Scientist: What is the target?

Colleague: A bacterial LIM zinc-binding domain-containing protein, possibly just one domain of it. The site is mostly loops and strands, rich in aromatic residues and histidines.

Scientist: The target sequence is: MADWRLFNQENYLKDQRLKFQSFVIEHESWDHDHCSFCFARISPYDIEVAYCTEDGHHWICPDCYEDFKDQFNWTLIKE

The starting antibody Fv, numbered sequentially along each chain, is: VH: DVQLQESGPGLVKPSQSLSLTCSVTGYSITRGYDWSWIRQFPGNKLEWMGYISYDGDTNFNPSLKSRFSITRDTSKNQFFLKLNSVTTEDTATYYCTRSLHGQGLFDFWGQGTSVTVSS VL: DIQLTQTTSSLSASLGDRVTISCRASQDINGFLNWYQQKPDGTVKLLIYYTSHLQSGVPSRFTASGSGRDYSLAISNLEQEDIATYFCQQNFEPPYTFGGGTKLEIK

Co-folded model of the target and the binder:
Amino acid sequence: MADWRLFNQENYLKDQRLKFQSFVIEHESWDHDHCSFCFARISPYDIEVAYCTEDGHHWICPDCYEDFKDQFNWTLIKE
Amino acid sequence: DVQLQESGPGLVKPSQSLSLTCSVTGYSITRGYDWSWIRQFPGNKLEWMGYISYDGDTNFNPSLKSRFSITRDTSKNQFFLKLNSVTTEDTATYYCTRSLHGQGLFDFWGQGTSVTVSS
Amino acid sequence: DIQLTQTTSSLSASLGDRVTISCRASQDINGFLNWYQQKPDGTVKLLIYYTSHLQSGVPSRFTASGSGRDYSLAISNLEQEDIATYFCQQNFEPPYTFGGGTKLEIK
């Protein structure tokens, strides 16, 4: 196993369209999230700016984006 | 922060069904995570029972599949367990918890609710 | 199913000690081994994921290591709040399974 971050994550994340955006607490009940690969905490007080899938369900930290972007064929969309 | 709270009856008779509710605050159960039930038997053994994912898909421990189901009410941000035909071997503390989708890494747990199956 | 064995079911130690808790898997799990703390009141907290990564908010006196089938959790400078039962858990493949737990007591 070359990289533990990739285990079981590939099928739903390949070919995704990603937005590079600040994590914003839109509702007080949603104060953080985690990177889908390394579990790093994404919040205004941790990793504030990261990638999110277009549907809003999955976050990817900048380090994992740079490490895996070629493998996953991501499209960065503006917005 | 996300908080999970189990509720339901503490005593169930053999052959009846066990129903429990997990109430979630601080995160939507429709966003990016799998929502699990884990139980702890007397003597500390923990057993992952299964999950309902953010999109409604379910995955159950094969040991329970014919007796066990998980459903949800997204308008109340709750998910539920139902375990049919219980026996004294189902006596346990039941926890609800979540994991990042596909990972089986349980980062927030409820307080647990004790369930006794007894005549 | 993958079995996880914590051969030590309880440990007694003094404040300020260092303790080590072992976990052995029935097969190679490639580092997919996590550690949880269950306090006496039943509350459960994730401590360590993927062998050695500290969960946010966990004190740095918790460390962990391992590979293949053999994993360990170490707690340095024991404090009263560390009285708990510690569980290993594998997420290499479903069904996800846990070790039997190691209860830490202060003598």

Colleague: Every structure and binding outcome we discuss is computed, not measured.

Scientist: In the first round, what does serine in place of heavy-chain Tyr54 do to binding?

Colleague: Predicted binding is about the same, so tyrosine stays. Its ring lies against target His57 and His58 and hydrogen-bonds to His58, while serine makes no lasting contact. New contacts elsewhere, including heavy-chain Arg31 against target His57, may compensate.

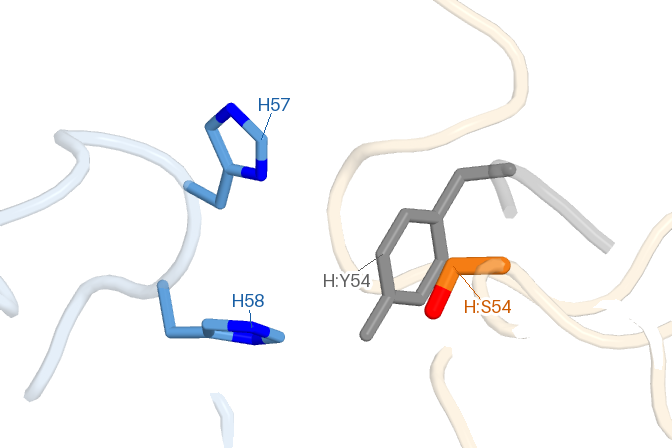
Serine in place of heavy-chain Tyr54 near target His57 and His58, with the old side chain gray, the new one orange and target residues blue. Here and below, any dashes link polar atoms that lie close in one sampled model; the text goes by what most predictions agree on, which may be fewer bonds.

Scientist: Does isoleucine in place of heavy-chain Tyr33 hurt?

Colleague: Yes, predicted binding falls. This CDR-H1 tyrosine hydrogen-bonds to target Asp33, which isoleucine's side chain cannot do. The variant has no reliable modelled placement, so that explanation is tentative.

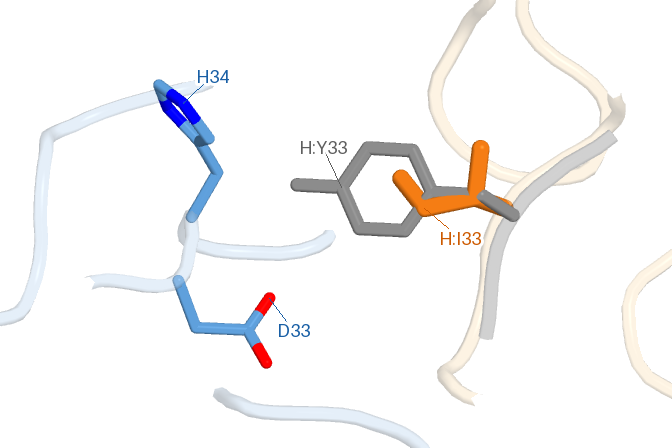
Isoleucine in place of heavy-chain Tyr33, with target Asp33 and His34.

Scientist: Does aspartate in place of heavy-chain Tyr33 improve the fit?

Colleague: No, predicted binding worsens, and the pose is again uncertain. Aspartate is short and would presumably offer target Asp33 a like charge instead of a hydrogen-bond donor.

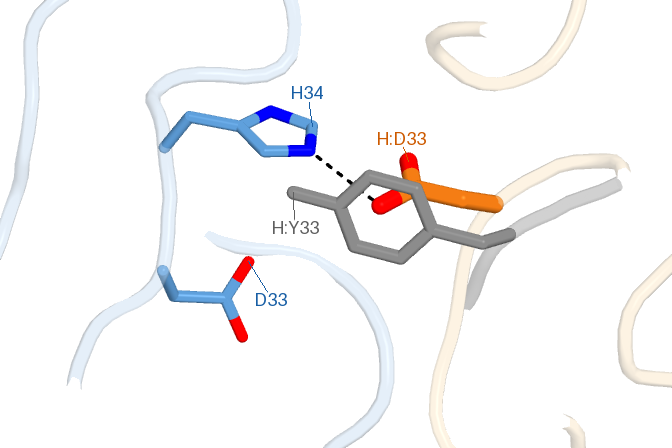
Aspartate in place of heavy-chain Tyr33, with target Asp33 and His34.

Scientist: Suppose I order tryptophan in place of heavy-chain Tyr33. Better or worse than the running best?

Colleague: Neither, by prediction, so tyrosine remains. Tryptophan keeps the bond to target Asp33 and adds packing against His34 and Phe39. Together, these swaps suggest the position needs an aromatic donor.

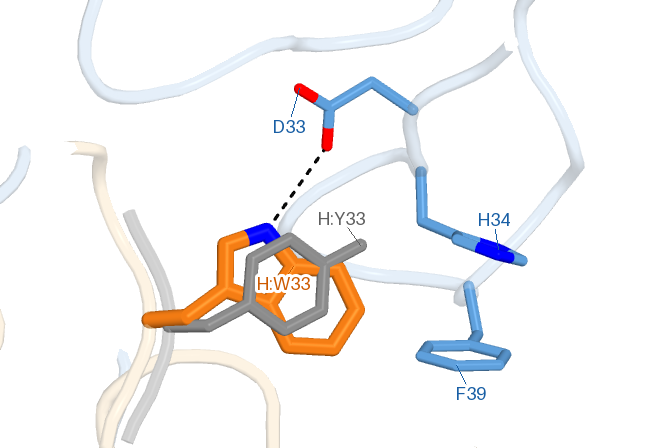
Tryptophan in place of heavy-chain Tyr33, with target Asp33, His34 and Phe39.

Scientist: Could arginine in place of light-chain Ser56 weaken the interaction?

Colleague: Unlikely; it is predicted to stay similar, and isn't kept. Serine in CDR-L2 only grazes target Arg41. Arginine forms a salt bridge with target Asp46 but presses against the positive Arg41, so attraction and repulsion may cancel.

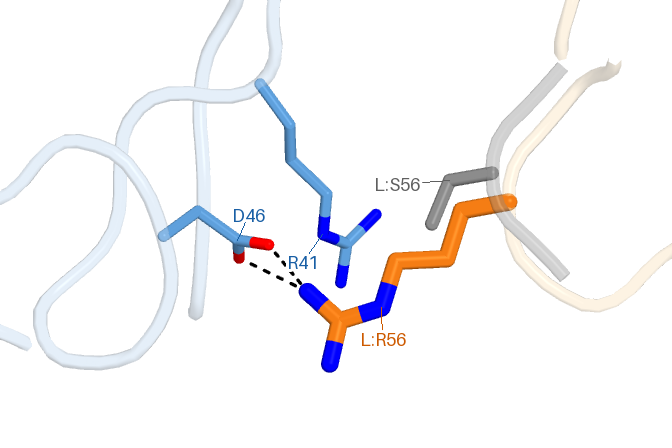
Arginine in place of light-chain Ser56, with target Arg41 and Asp46.

Scientist: What follows from glutamate in place of heavy-chain Tyr27?

Colleague: Weaker predicted binding. Tyrosine rests on target Trp30 and Asp33 and hydrogen-bonds to Asp33, whereas glutamate merely brushes Trp30. Heavy-chain Arg31 gains a salt bridge to that aspartate, apparently too little to replace the ring.

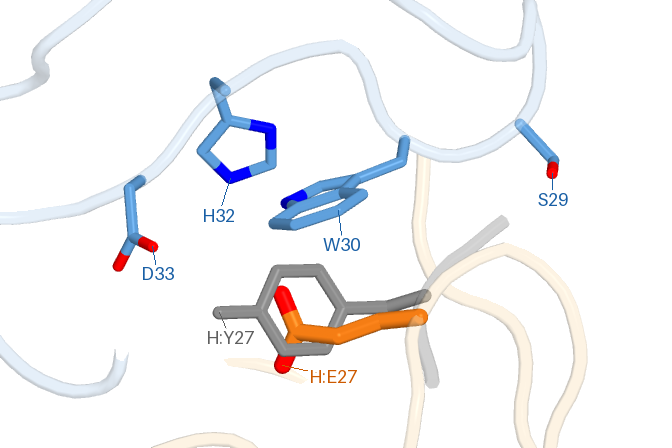
Glutamate in place of heavy-chain Tyr27, with target Ser29, Trp30, His32 and Asp33.

Scientist: Does glutamate in place of light-chain Gln55 do harm?

Colleague: No, predicted binding is essentially unchanged, and glutamine stays. Both residues just skim target Phe39, probably too lightly for the charge to matter.

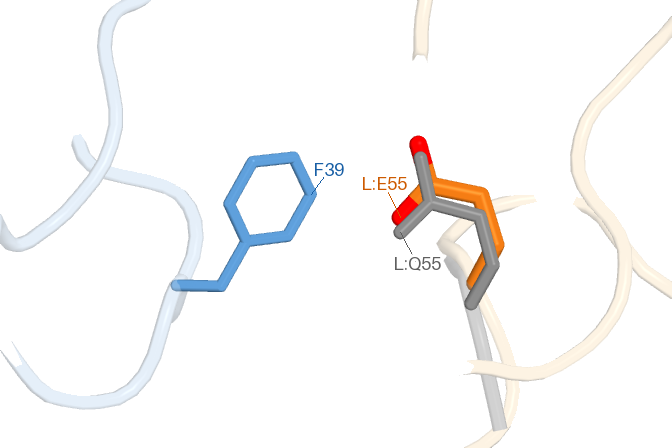
Glutamate in place of light-chain Gln55, with target Phe39.

Scientist: Does threonine in place of heavy-chain Arg98 improve complementarity?

Colleague: No, modelled binding is about level, so we still hold the starting design. Threonine loses arginine's faint contact with target His32 and His34. Heavy-chain Tyr27 lets go of target Asp33, but new hydrogen bonds to target Ser29, His34 and His57 may offset that.

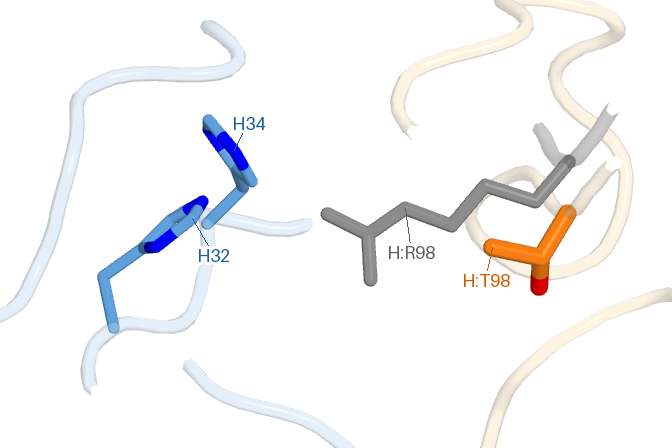
Threonine in place of heavy-chain Arg98, with target His32 and His34.

Scientist: Would tryptophan in place of heavy-chain Gln103 bind better or worse?

Colleague: Better, in the prediction, and it becomes the running best. Glutamine in CDR-H3 hardly reaches target Gln9 and Ser36. Tryptophan nestles against target Trp4, Phe37, Cys38 and Phe39 and hydrogen-bonds to the Ser36 backbone. Its broad ring seems to cover an underused hydrophobic patch.

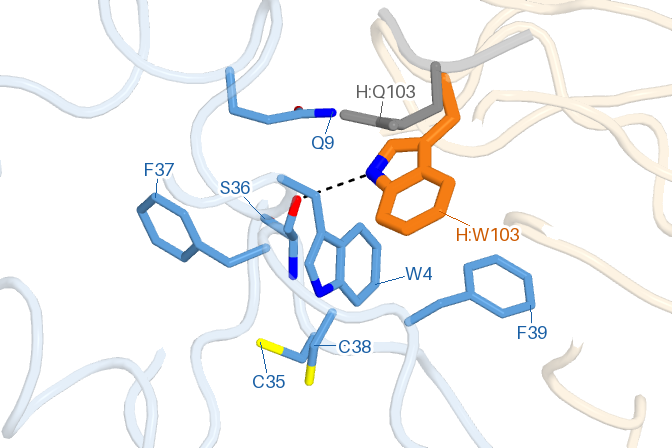
Tryptophan in place of heavy-chain Gln103, with target Trp4, Gln9 and Cys35 through Phe39.

Scientist: Could isoleucine in place of heavy-chain Arg31 weaken binding?

Colleague: Unlikely; it is predicted to strengthen it, and joins Trp103 in the running best. Arginine's salt bridge to target Glu26 and bond to the Gly56 backbone disappear, but isoleucine lies against target His57 as well as Trp30. Heavy-chain Gly26 also gains a backbone bond with Trp30. Compact hydrophobic packing may be worth more here than polar links that compete with water.

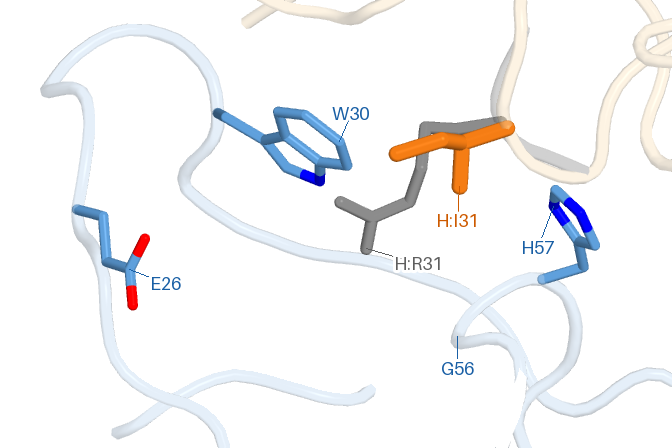
Isoleucine in place of heavy-chain Arg31, with target Glu26, Trp30, Gly56 and His57.

Scientist: What is the consequence of serine in place of heavy-chain Gly26?

Colleague: Binding is predicted to weaken. Serine touches target Ser29 but loses the backbone bond with Trp30. Glycine may allow a loop shape that a side chain discourages.

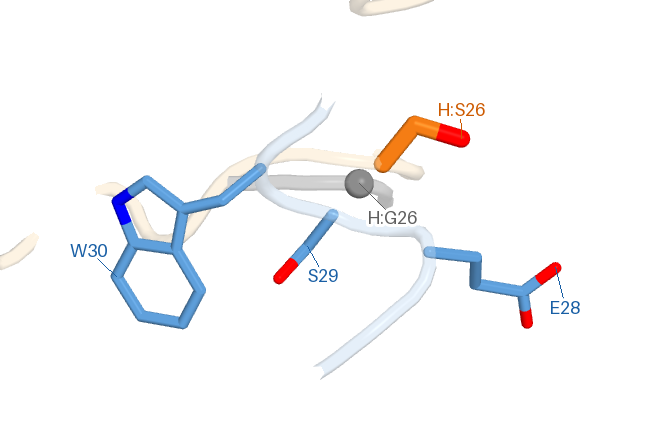
Serine in place of heavy-chain Gly26, with target Glu28, Ser29 and Trp30.

Scientist: Does lysine in place of heavy-chain Trp103 hurt?

Colleague: Yes, predicted binding suffers. Lysine hydrogen-bonds to the target's Phe7 backbone but gives up tryptophan's extensive packing and its bond to Ser36. Like glutamine, it seems too slender and polar for this patch.

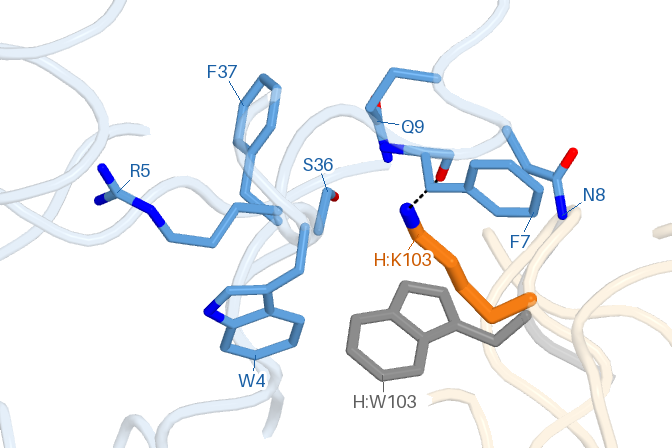
Lysine in place of heavy-chain Trp103, with target residues including Trp4, Phe7, Ser36 and Phe37.

Scientist: Does glutamine in place of light-chain Tyr49 make a better fit?

Colleague: No, computed binding worsens. This framework tyrosine leans on target Phe39, while glutamine only grazes Trp4, Cys38 and Phe39. Heavy-chain Leu100 also loses contact with target His34. Phe39 appears to prefer a ring here.

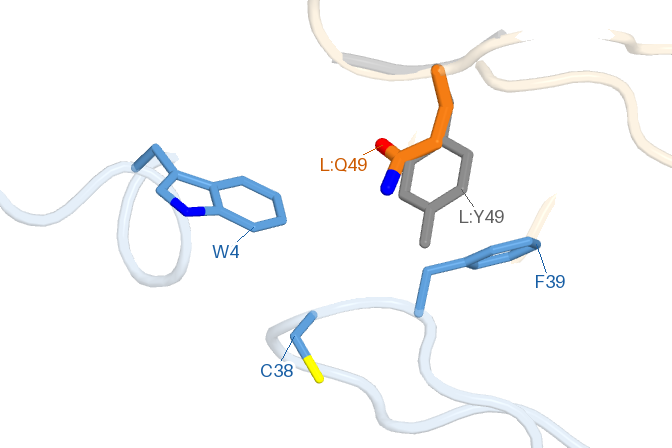
Glutamine in place of light-chain Tyr49, with target Trp4, Cys38 and Phe39.

Scientist: If I order leucine in place of heavy-chain Asp107, should I expect better or worse?

Colleague: Far worse predicted binding. Aspartate sits against target Phe39, and leucine contacts His34 instead. Meanwhile, CDR-H1 loses contacts with target Trp30 and Asp33. The local change doesn't explain so large a drop; aspartate may help hold the loops in position.

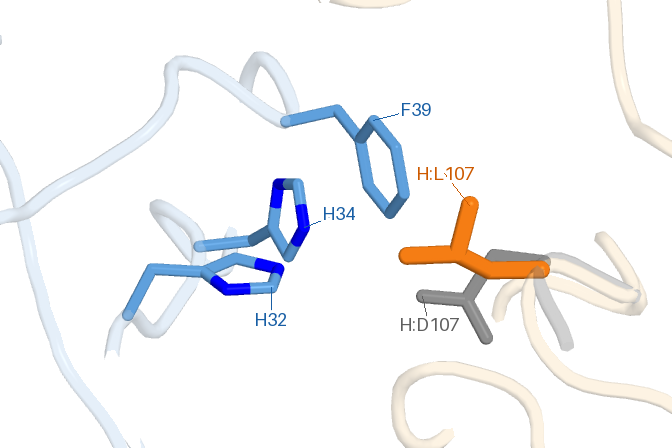
Leucine in place of heavy-chain Asp107, with target His32, His34 and Phe39.

Scientist: Could valine in place of heavy-chain Thr30 loosen the interaction?

Colleague: Probably not; predicted binding is similar, and threonine stays. These similarly shaped residues both make only marginal contact with target His57. Heavy-chain Gly26 loses its bond to target Trp30, so that bond alone may not explain the serine result.

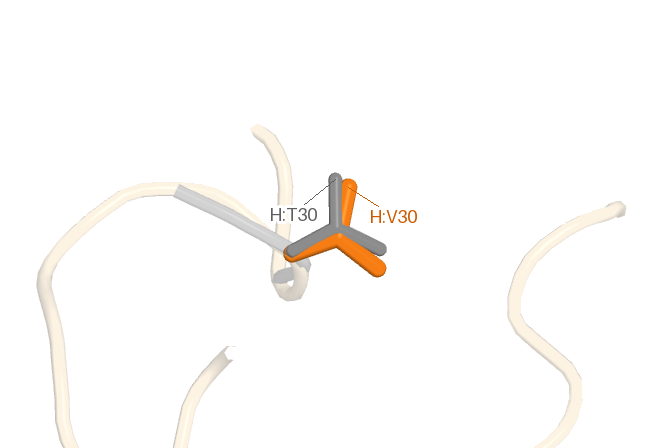
Valine in place of heavy-chain Thr30, with no target residue close enough to be drawn.

Scientist: What happens with isoleucine in place of heavy-chain His101?

Colleague: Predicted binding becomes much weaker. Histidine touches target Tyr12 and His58, and its backbone hydrogen-bonds to Tyr12. Isoleucine keeps only the Tyr12 packing. Heavy-chain Leu100 and Trp103 lose contacts with target His34 and Ser36 respectively, suggesting that the branched side chain unsettles CDR-H3.

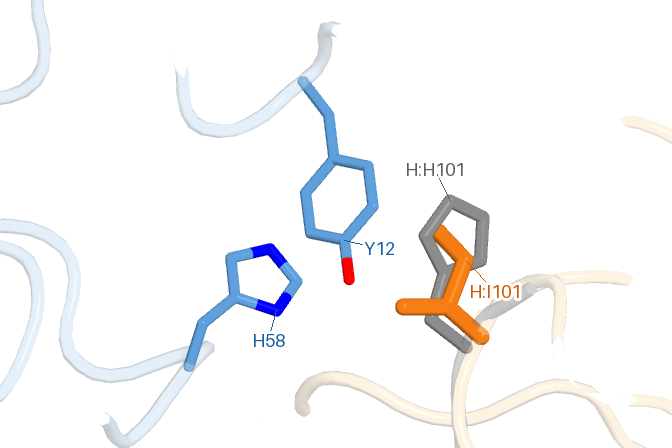
Isoleucine in place of heavy-chain His101, with target Tyr12 and His58.

Scientist: Does tyrosine in place of light-chain Phe32 hurt binding?

Colleague: No, it is predicted to help, and is kept. Phenylalanine in CDR-L1 rests on target Phe7. Tyrosine instead hydrogen-bonds to the target's Trp4 backbone, presumably through its added hydroxyl, which would provide a directional anchor.

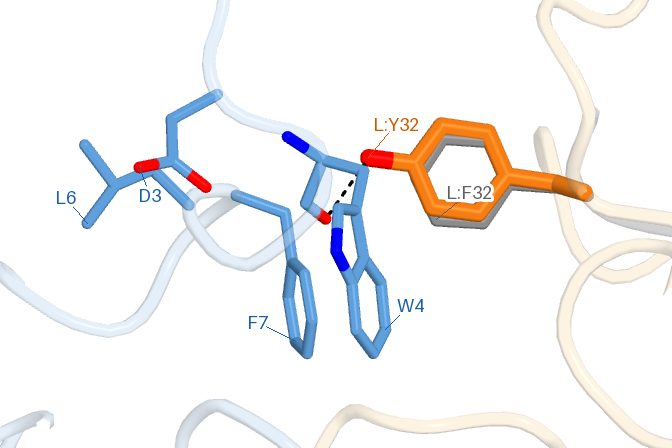
Tyrosine in place of light-chain Phe32, with target Asp3, Trp4, Leu6 and Phe7.

Scientist: Which design is best overall?

Colleague: The one with heavy-chain Ile31 and Trp103 and light-chain Tyr32. It is predicted to bind far better than the start, with a confidently modelled interface. Its sequence is: VH: DVQLQESGPGLVKPSQSLSLTCSVTGYSITIGYDWSWIRQFPGNKLEWMGYISYDGDTNFNPSLKSRFSITRDTSKNQFFLKLNSVTTEDTATYYCTRSLHGWGLFDFWGQGTSVTVSS VL: DIQLTQTTSSLSASLGDRVTISCRASQDINGYLNWYQQKPDGTVKLLIYYTSHLQSGVPSRFTASGSGRDYSLAISNLEQEDIATYFCQQNFEPPYTFGGGTKLEIK

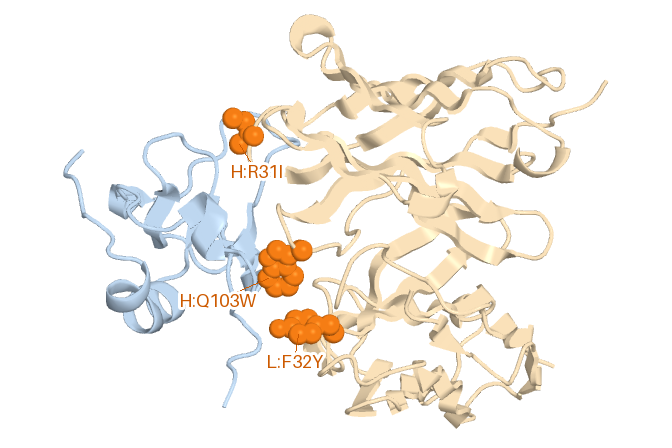
The whole final complex, with the target pale blue, the binder pale orange and side chains that differ from the start as orange spheres.

Scientist: So what does this target want from a binder?

Colleague: The predictions favor covering its aromatic patches while satisfying nearby hydrogen-bond partners. Around target Trp4 and Ser36 through Phe39, that means tryptophan at heavy-chain 103 and tyrosines at light-chain 32 and 49. Around target Trp30, Asp33 and His57, it means tyrosine at heavy-chain 27, an aromatic donor at 33 and a compact hydrophobic residue at 31.

They also favor retaining heavy-chain Gly26, His101 and Asp107, which may support the loop shapes. Avoid acids facing target Asp33, flexible polar residues at heavy-chain 103 or light-chain 49, and assuming that added hydrophobicity always helps. The swaps tried at heavy-chain 30, 54 and 98 and light-chain 55 and 56 make little predicted difference.